The binder covers a surface of the PPC domain-containing protein from an unclassified Oscillibacter that is made mostly of strands and loops, with exposed tyrosines and other hydrophobic side chains among charged ones. It is a 67-residue minibinder with two helices and an N-terminal loop. Every structure and binding effect described here is computed, and none has been measured.

Target sequence: MDKAIARISRVLVLRLCRGEDIMGSIRAACEEHNIRAACIMSMVGSVQEAVFYDPRPDDSNPAGISYGDPLYVRYPAELISAHGEINILENGERSIHVHAAFADSEGRVSGGHLMGEGNKALNTVNIFIGIMDEVEFGVKYDPVLQAPCFCPREAKTT

Starting binder: SFNQYLTAAQTLDLYQRLMPKLQKDAKELREKIKASGGKSKKDIAQLKHVLQKMGTAQKAIEKYAAQ

In silico complex, binder last:
């Protein structure tokens, strides 16, 4: 287990308007404010569209899973739950990792790992992002999974 | 493979695998609309949004294919 204690210094709040893309808006806001480590605390609203993927069993992989074909939510839907993290990858690019759930017009709940494109607000989506201090959200190779994985490390306050 | 952090190639593959599903759903909606004599407002609205999703997926395919 990798662990670190962090402090939430500020909360960035976004209100997305009709047709704005959820993942693109988070990315743009994080770039504007130079956010390197954060948690997605909450998202609430409704969507015109959303796309996501989910694990399936796959014993050919060290992790025991692969991902199935992507799914999409039927228009219109409520965005009923979302959370995740934001960090900087080894190549310097920002990762925005979000899991979300949606309820369609029939009340069926679906969701998974939100894809980076194609998640648009119907009328409004409110997003609450906890900015993390005293921590680095790094990446560490996991030899069991044979993959880079999220690794929190404590850091000095700057 | 395990994919906490997708490469551009893995992301491209996911959007490419989404496209046949959207194409099938659009075809089914067109058939329902034709069967209604062009009068099903619900199916017309759903088709509009499926076509918008196809456009978004195609833009994502183009973006990640260029990386």
């Amino acid at each position: 287990m990798d662990k670190a204690i962090a402090r939430i210094s500020r909360v960035l709040v976004l209100r997305l308007c009709r047709g704005e893309d959820i993942m693109g808006s988070i990315r743009a806001a994080c770039e504007e404010h130079n956010i390197r480590a954060a948690c997605i605390m909450s998202m609430v609203g409704s969507v015109q569209e959303a796309v996501f993927y989910d694990p399936r069993p796959d014993d050919s992989n060290p992790a025991g899973i692969s991902y199935g074909d992507p799914l999409y939510v039927r228009y219109p839907a409520e965005l009923i739950s979302a959370h995740g993290e934001i960090n900087i990858l080894e190549n310097g690019e920002r990762s925005i990792h979000v899991h979300a759930a949606f309820a369609d017009s029939e009340g069926r709940v679906s969701g998974g790992h939100l894809m980076g494109e194609g998640n648009k607000a119907l009328n409004t989506v409110n997003i609450f992002i906890g900015i993390m201090d005293e921590v680095e959200f790094g990446v560490k190779y996991d030899p069991v999974l044979q993959a880079p994985c999220f690794c929190p490390r404590e850091a000095k306050t700057t | 493979s395990f994919n906490q952090y997708l490469t551009a190639a893995q992301t491209l593959d996911l959007y490419q695998r989404l496209m046949p599903k959207l194409q099938k759903d659009a075809k089914e909606l067109r058939e329902k609309i034709k069967a209604s004599g062009g009068k099903s407002k619900k199916d017309i609205a759903q088709l509009k949004h499926v076509l918008q999703k196809m456009g978004t997926a195609q833009k994502a395919i183009e973006k990640y294919a260029a990386q």

At the start, the binder's loop lays Tyr5 against the target's Leu89, Val139 and Pro148. Helix 1 runs over the target's Tyr53, Pro70, Tyr72 and Met115, and helix 2 reaches its Glu49, Tyr75 and Glu117. Each trial mutates the best design so far and is compared with it.

Trial 1 tests Y15G. Predicted verdict: a large loss. In helix 1, the binder's Tyr15 packs against the target's Met115 and Glu117 and hydrogen bonds to the backbone of Gly116 and Glu117. Glycine can supply neither the ring nor the hydroxyl, and it tends to loosen a helix. The variant cannot be placed reliably on the target, which suggests that this tyrosine is an anchor.

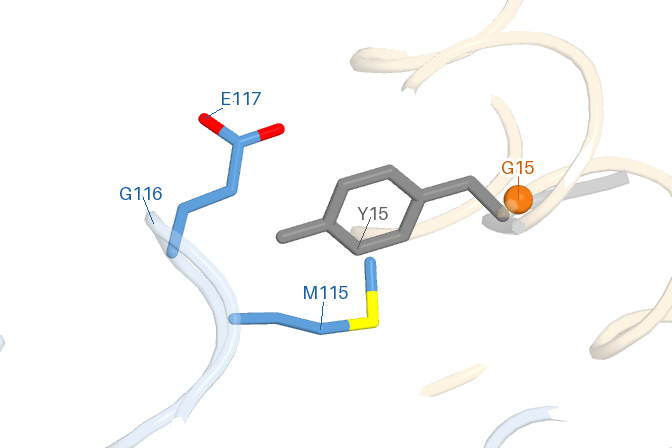
Y15G beside the target's Met115, Gly116 and Glu117, with the old side chain in gray, the new one in orange and target residues in blue. These views use one predicted model apiece and draw its polar contacts as dashes; the text follows the consensus of the predictions, so the two can differ.

Trial 2 makes A60Y, and predicted affinity worsens. The binder's Ala60, in helix 2, already rests against the target's Glu117, and tyrosine finds no further partner. The binder's Thr56 also loses its hydrogen bond to the target's Glu49, so the bulky ring may be nudging the helix out of place.

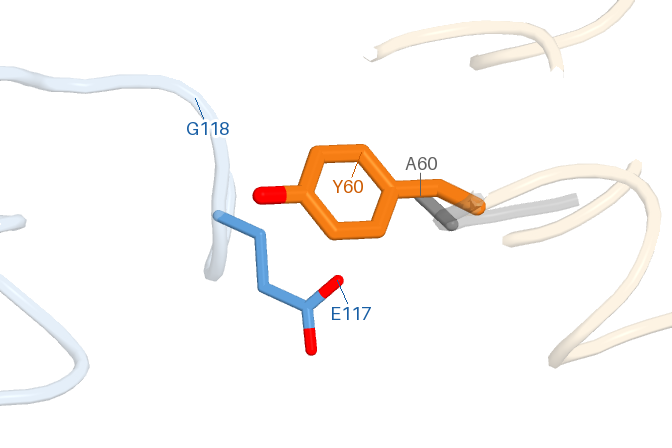
A60Y with the target's Glu117 and Gly118.

After N3D, K24R and K53V in trial 3, the binder is predicted to hold on about as tightly as before. Its loop residue 3 only grazes the target's Tyr67 in either form, and residue 24 in helix 1 has no lasting contact. In helix 2, Lys53 lies against the target's Glu49 and Tyr72, whereas valine keeps only Tyr72. New packing nearby on the target's Leu71 and Tyr72 brings no net gain, and the starting design stays.

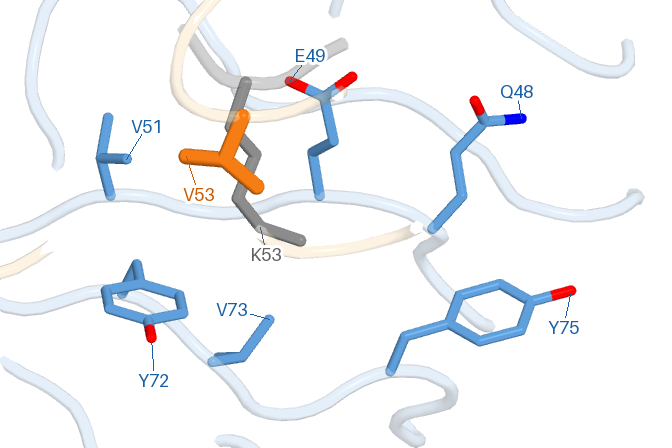
K53V with the target's Glu49, Tyr72 and neighboring residues.

For the L18M and Y64R variant of trial 4, predicted binding strength shrinks. In helix 1, methionine keeps Leu18's contacts with the target's Val51 and Pro70 and adds Met115. In helix 2, Arg64 forms a salt bridge with the target's Glu117, which the tyrosine hardly reached. These additions may be outweighed elsewhere: the binder's Asp25 stops packing on the target's Tyr72, and its Thr56 again loses the bond to Glu49.

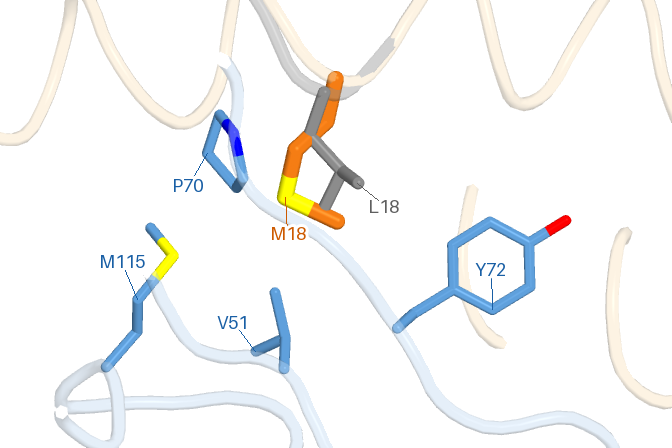
L18M with the target's Val51, Pro70, Tyr72 and Met115.

Trial 5 combines K24R, Q52R and K53V, and is predicted to bind better. The binder's Arg24 stays clear of the target. In helix 2, Arg52 lies against the acidic target residue Glu49, where glutamine had no stable partner, and Val53 retains both of the lysine's contacts. The binder's His49 gains hydrogen bonds to the target backbone at Gln48 and Val73, while its Gln46 loses one at Tyr75. The contrast with trial 3 hints that Arg52 helps, but that trial also carried N3D, so the credit is uncertain. All three mutations are carried forward.

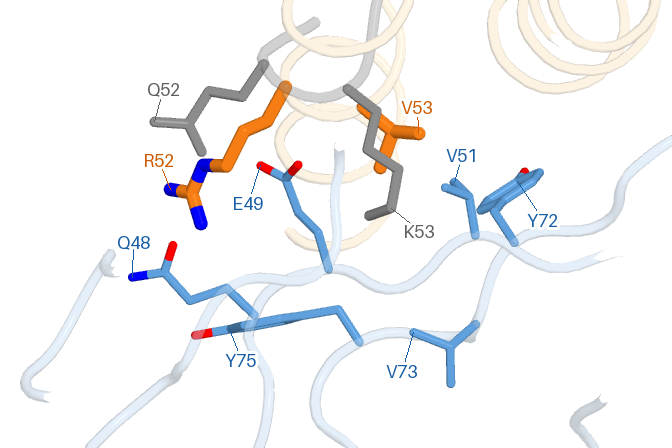
K53V and Q52R with the target's Gln48, Glu49, Tyr72 and neighboring residues.

Trial 6 evaluates A57T, and this binder is expected to bind more strongly. Neither side chain at this helix 2 position keeps contact with the target. The new contacts are far away in the binder's loop, where Ser1 meets the target's Gln146, and Phe2 packs on Ser66 and makes a backbone hydrogen bond with Leu145. How threonine would cause this is unclear. A57T joins the best design so far.

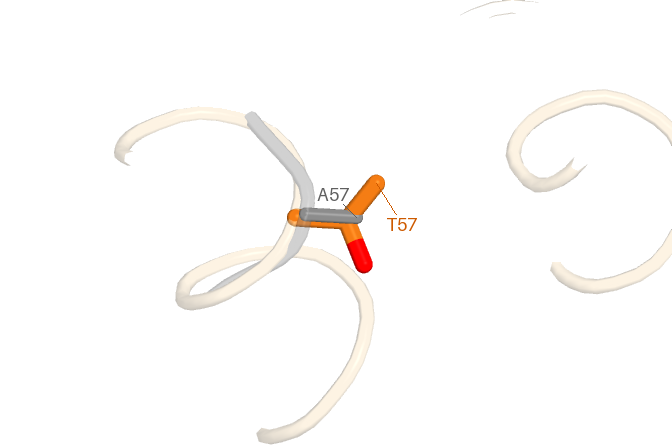
A57T, with no target residue close enough to draw.

Trial 7 tests S1F and K21L. Predicted verdict: a loss. The binder's Ser1 sits against the target's Gln146, while phenylalanine only brushes the region around Ile65 and Tyr67. In helix 1, leucine reproduces Lys21's packing on the target's Leu71 and Tyr72. The binder's Gln4 gains hydrogen bonds, but its Phe2 and Tyr5 lose theirs to the target backbone at Leu145 and Phe150. A reseated loop is a plausible cause, though the two mutations cannot be separated.

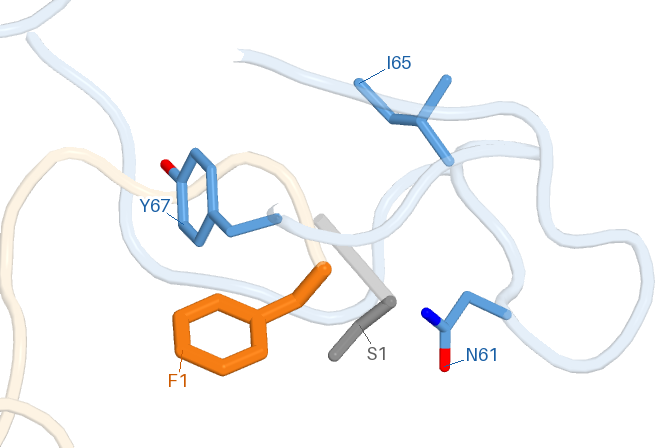
S1F with the target's Asn61, Ile65 and Tyr67, the old binder laid onto the new pose.

Trial 8 makes Q4K, R52W and A60M, and predicted affinity worsens sharply. In the loop, Lys4 packs on the target's Tyr67, which glutamine only skimmed. In helix 2, Trp52 lies on the target's Gln48 instead of Glu49, removing a positive charge from beside that acid, and Met60 merely repeats alanine's contact with Glu117. The binder's Phe2, Asn3 and Leu6 each lose a contact too. Any of the three mutations could be responsible.

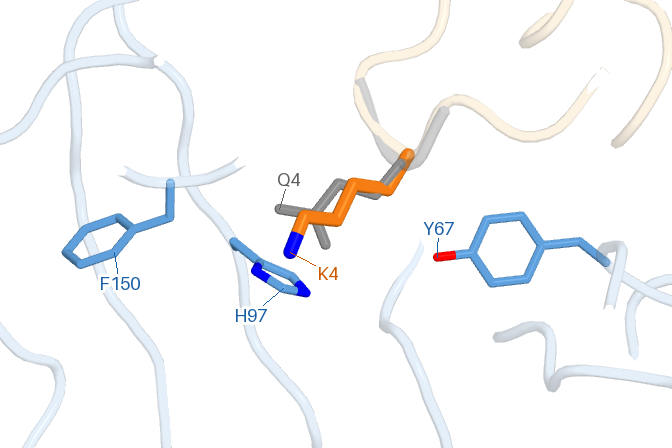
Q4K with the target's Tyr67, His97 and Phe150.

After L22W and R52S in trial 9, the binder is predicted to hold on much more loosely. In helix 1, tryptophan keeps Leu22's contact with the target's Tyr72 and adds Val51. Ser52 is too short to replace the arginine against the target's Glu49. The binder also loses Lys42's salt bridge to the target's Glu106 and His49's bond to the Val73 backbone, although its Asp25 now pairs with Arg74. Both variants that replace Arg52 fare badly, but the ring at 22 could also be crowding the helices here.

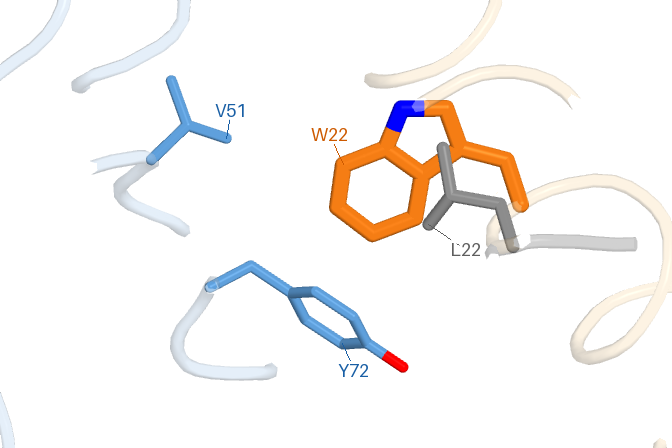
L22W with the target's Val51 and Tyr72.

For the K63R variant of trial 10, predicted binding strength is about unchanged. Late in helix 2, either side chain packs against the target's Glu117 and forms a salt bridge with it. Arginine avoids the lysine's close approach to the like-charged target residue Arg27, and the binder's Thr56 gains a hydrogen bond to the target's Lys120, without a clear benefit. Either base seems to serve, and lysine stays.

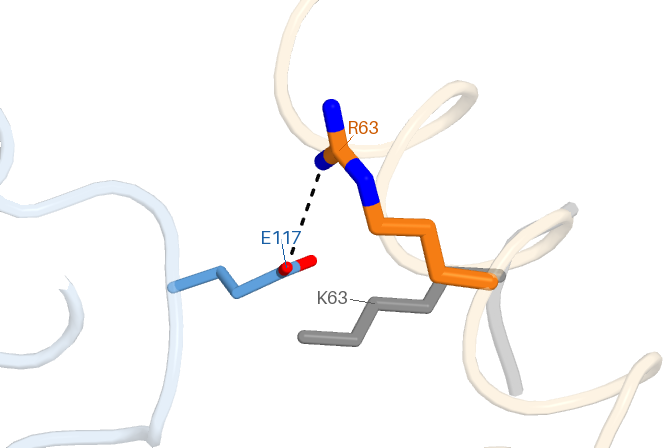
K63R with the target's Glu117.

Trial 11 pairs L6M with Y64R, and is predicted to bind about the same. In the loop, methionine fills leucine's place against the target's Tyr53 and Tyr67. The binder's Arg64 again forms a salt bridge with the target's Glu117, and its Arg52 forms one with Glu49, but the loop contacts gained in trial 6 disappear. Gains and losses may cancel, and neither mutation is kept.

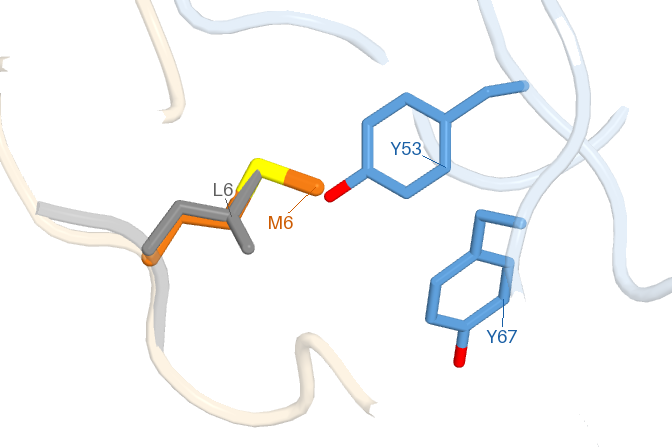
L6M with the target's Tyr53 and Tyr67.

Trial 12 evaluates L14V and D25E, both in helix 1, and this binder is expected to bind more weakly. Leu14 spans the target's Tyr53 and Pro70, while the shorter valine keeps Pro70 and trades Tyr53 for Met115. The binder's Glu25 preserves the aspartate's hydrogen bond and packing with the target's Tyr72. The trial 6 loop contacts vanish here too, but trial 11 tolerated that, so poorer coverage of Tyr53 is a reasonable suspect.

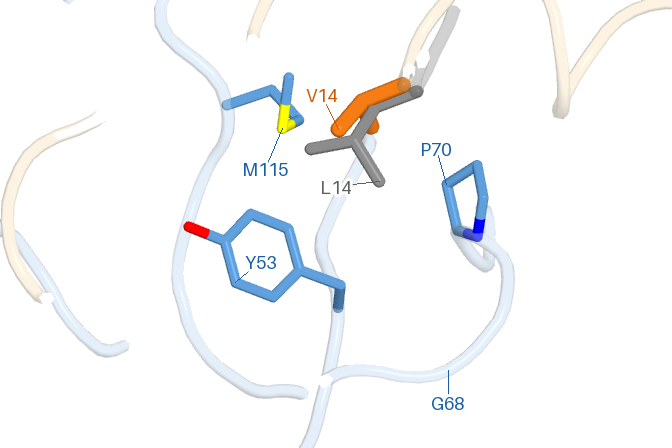
L14V with the target's Tyr53, Gly68, Pro70 and Met115.

Trial 13 tests K21E and L22I, also in helix 1. Predicted verdict: a loss. Isoleucine stays on the target's Tyr72 as leucine does, but glutamate gives up the lysine's contact with Leu71, and the same loop contacts are lost. A negative charge may suit this helix poorly, given the target's nearby Asp69, although neither mutation is tested alone.

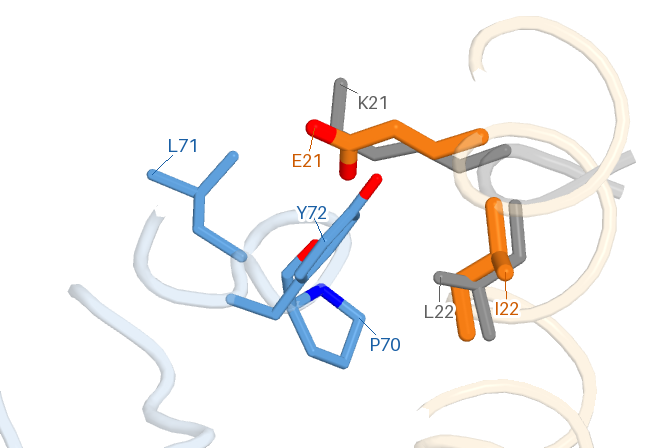
K21E and L22I with the target's Pro70, Leu71 and Tyr72.

Trial 14 makes P20A and K27A, and predicted affinity improves. Neither helix 1 position holds a contact with the target before or after. The binder's Thr56 gains a hydrogen bond to the target's Lys120, while its His49 and Arg52 stop packing on the target's Glu49, changes that hardly explain the result. Alanine favors a helix and proline disrupts one, so a steadier helix 1 is a plausible reason, though K27A may contribute. Both mutations are carried forward.

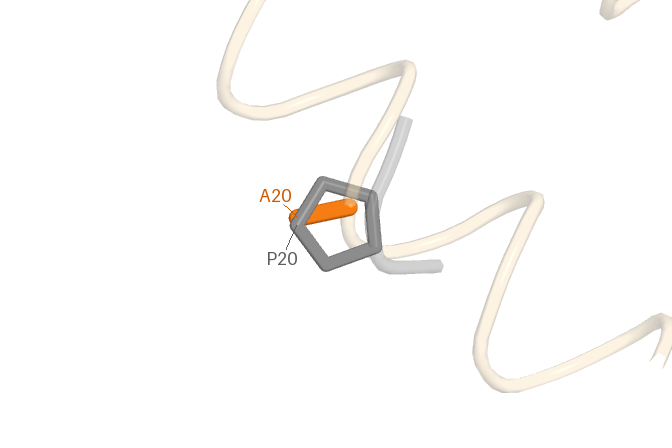
P20A, with no target residue close enough to draw.

After H49E in trial 15, the binder is predicted to hold on more loosely. Its His49, in helix 2, hydrogen bonds to the backbone of the target's Val73 and packs against Arg74 and Tyr75. Glutamate keeps only Tyr75 and forms no salt bridge with the arginine. A carboxylate cannot donate a hydrogen bond and offers less flat surface than the ring, which probably accounts for the loss.

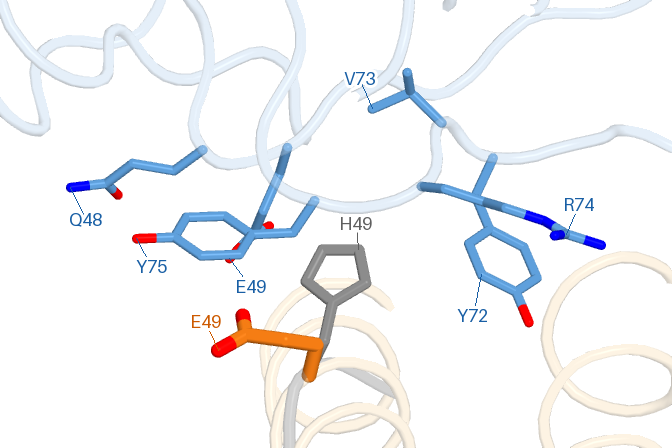
H49E with the target's Val73, Arg74, Tyr75 and neighboring residues.

For the T56W variant of trial 16, predicted binding strength shrinks. The binder's Thr56, in helix 2, hydrogen bonds to the target's Glu49 and Lys120. Tryptophan keeps the first bond but only packs against the lysine. Contacts shift along the helix, with the binder's His49 leaving the target's Arg74 and its Val53 leaving Glu49. A small hydroxyl seems to fit between these charges better than a large ring.

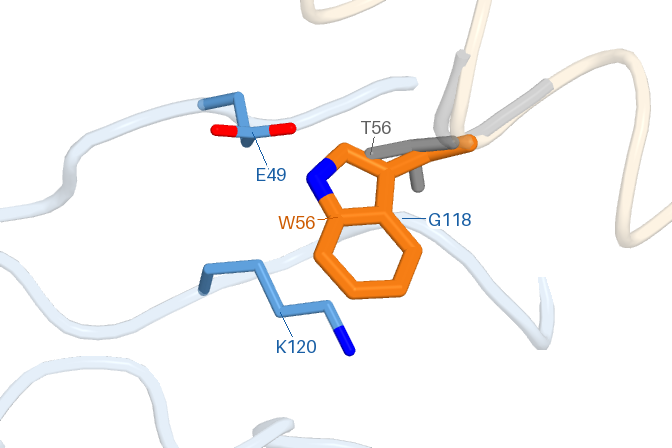
T56W with the target's Glu49, Gly118 and Lys120.

The best design overall comes from trial 14 and carries P20A, K24R, K27A, Q52R, K53V and A57T. It is predicted to bind far better than the start, with a confidently modelled interface.

Final binder: SFNQYLTAAQTLDLYQRLMAKLQRDAAELREKIKASGGKSKKDIAQLKHVLRVMGTTQKAIEKYAAQ

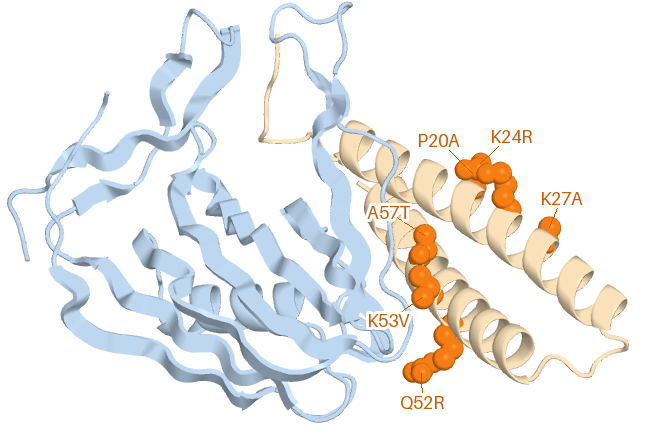
The whole final complex, with the target in pale blue, the binder in pale orange and side chains that differ from the start as orange spheres.

Against this target, the predictions favor keeping the binder's Tyr15, whose ring and hydroxyl suit the target's Met115 to Glu117 stretch. Helix 1 appears to need leucine-sized side chains at 14, 18 and 22 over the target's Tyr53, Val51, Pro70 and Tyr72, with Lys21 and Asp25 alongside, though that evidence comes from combined mutations. The binder's Phe2, Tyr5 and Leu6 seat the loop through aromatic and hydrophobic packing, but only Leu6 was varied.

On helix 2, the predictions favor histidine at 49 against the target backbone, a small hydroxyl at 56, alanine at 60 and either base at 63 for the target's Glu117. Arg52 and Val53, near the target's Glu49, are supported only in combination with other mutations. Positions without direct contacts deserve attention as well, since A57T and the P20A and K27A pair both improve predicted binding. The predictions argue against glycine at 15, glutamate at 49 and large rings at 56 or 60, and against assuming that an added contact or salt bridge makes a better binder.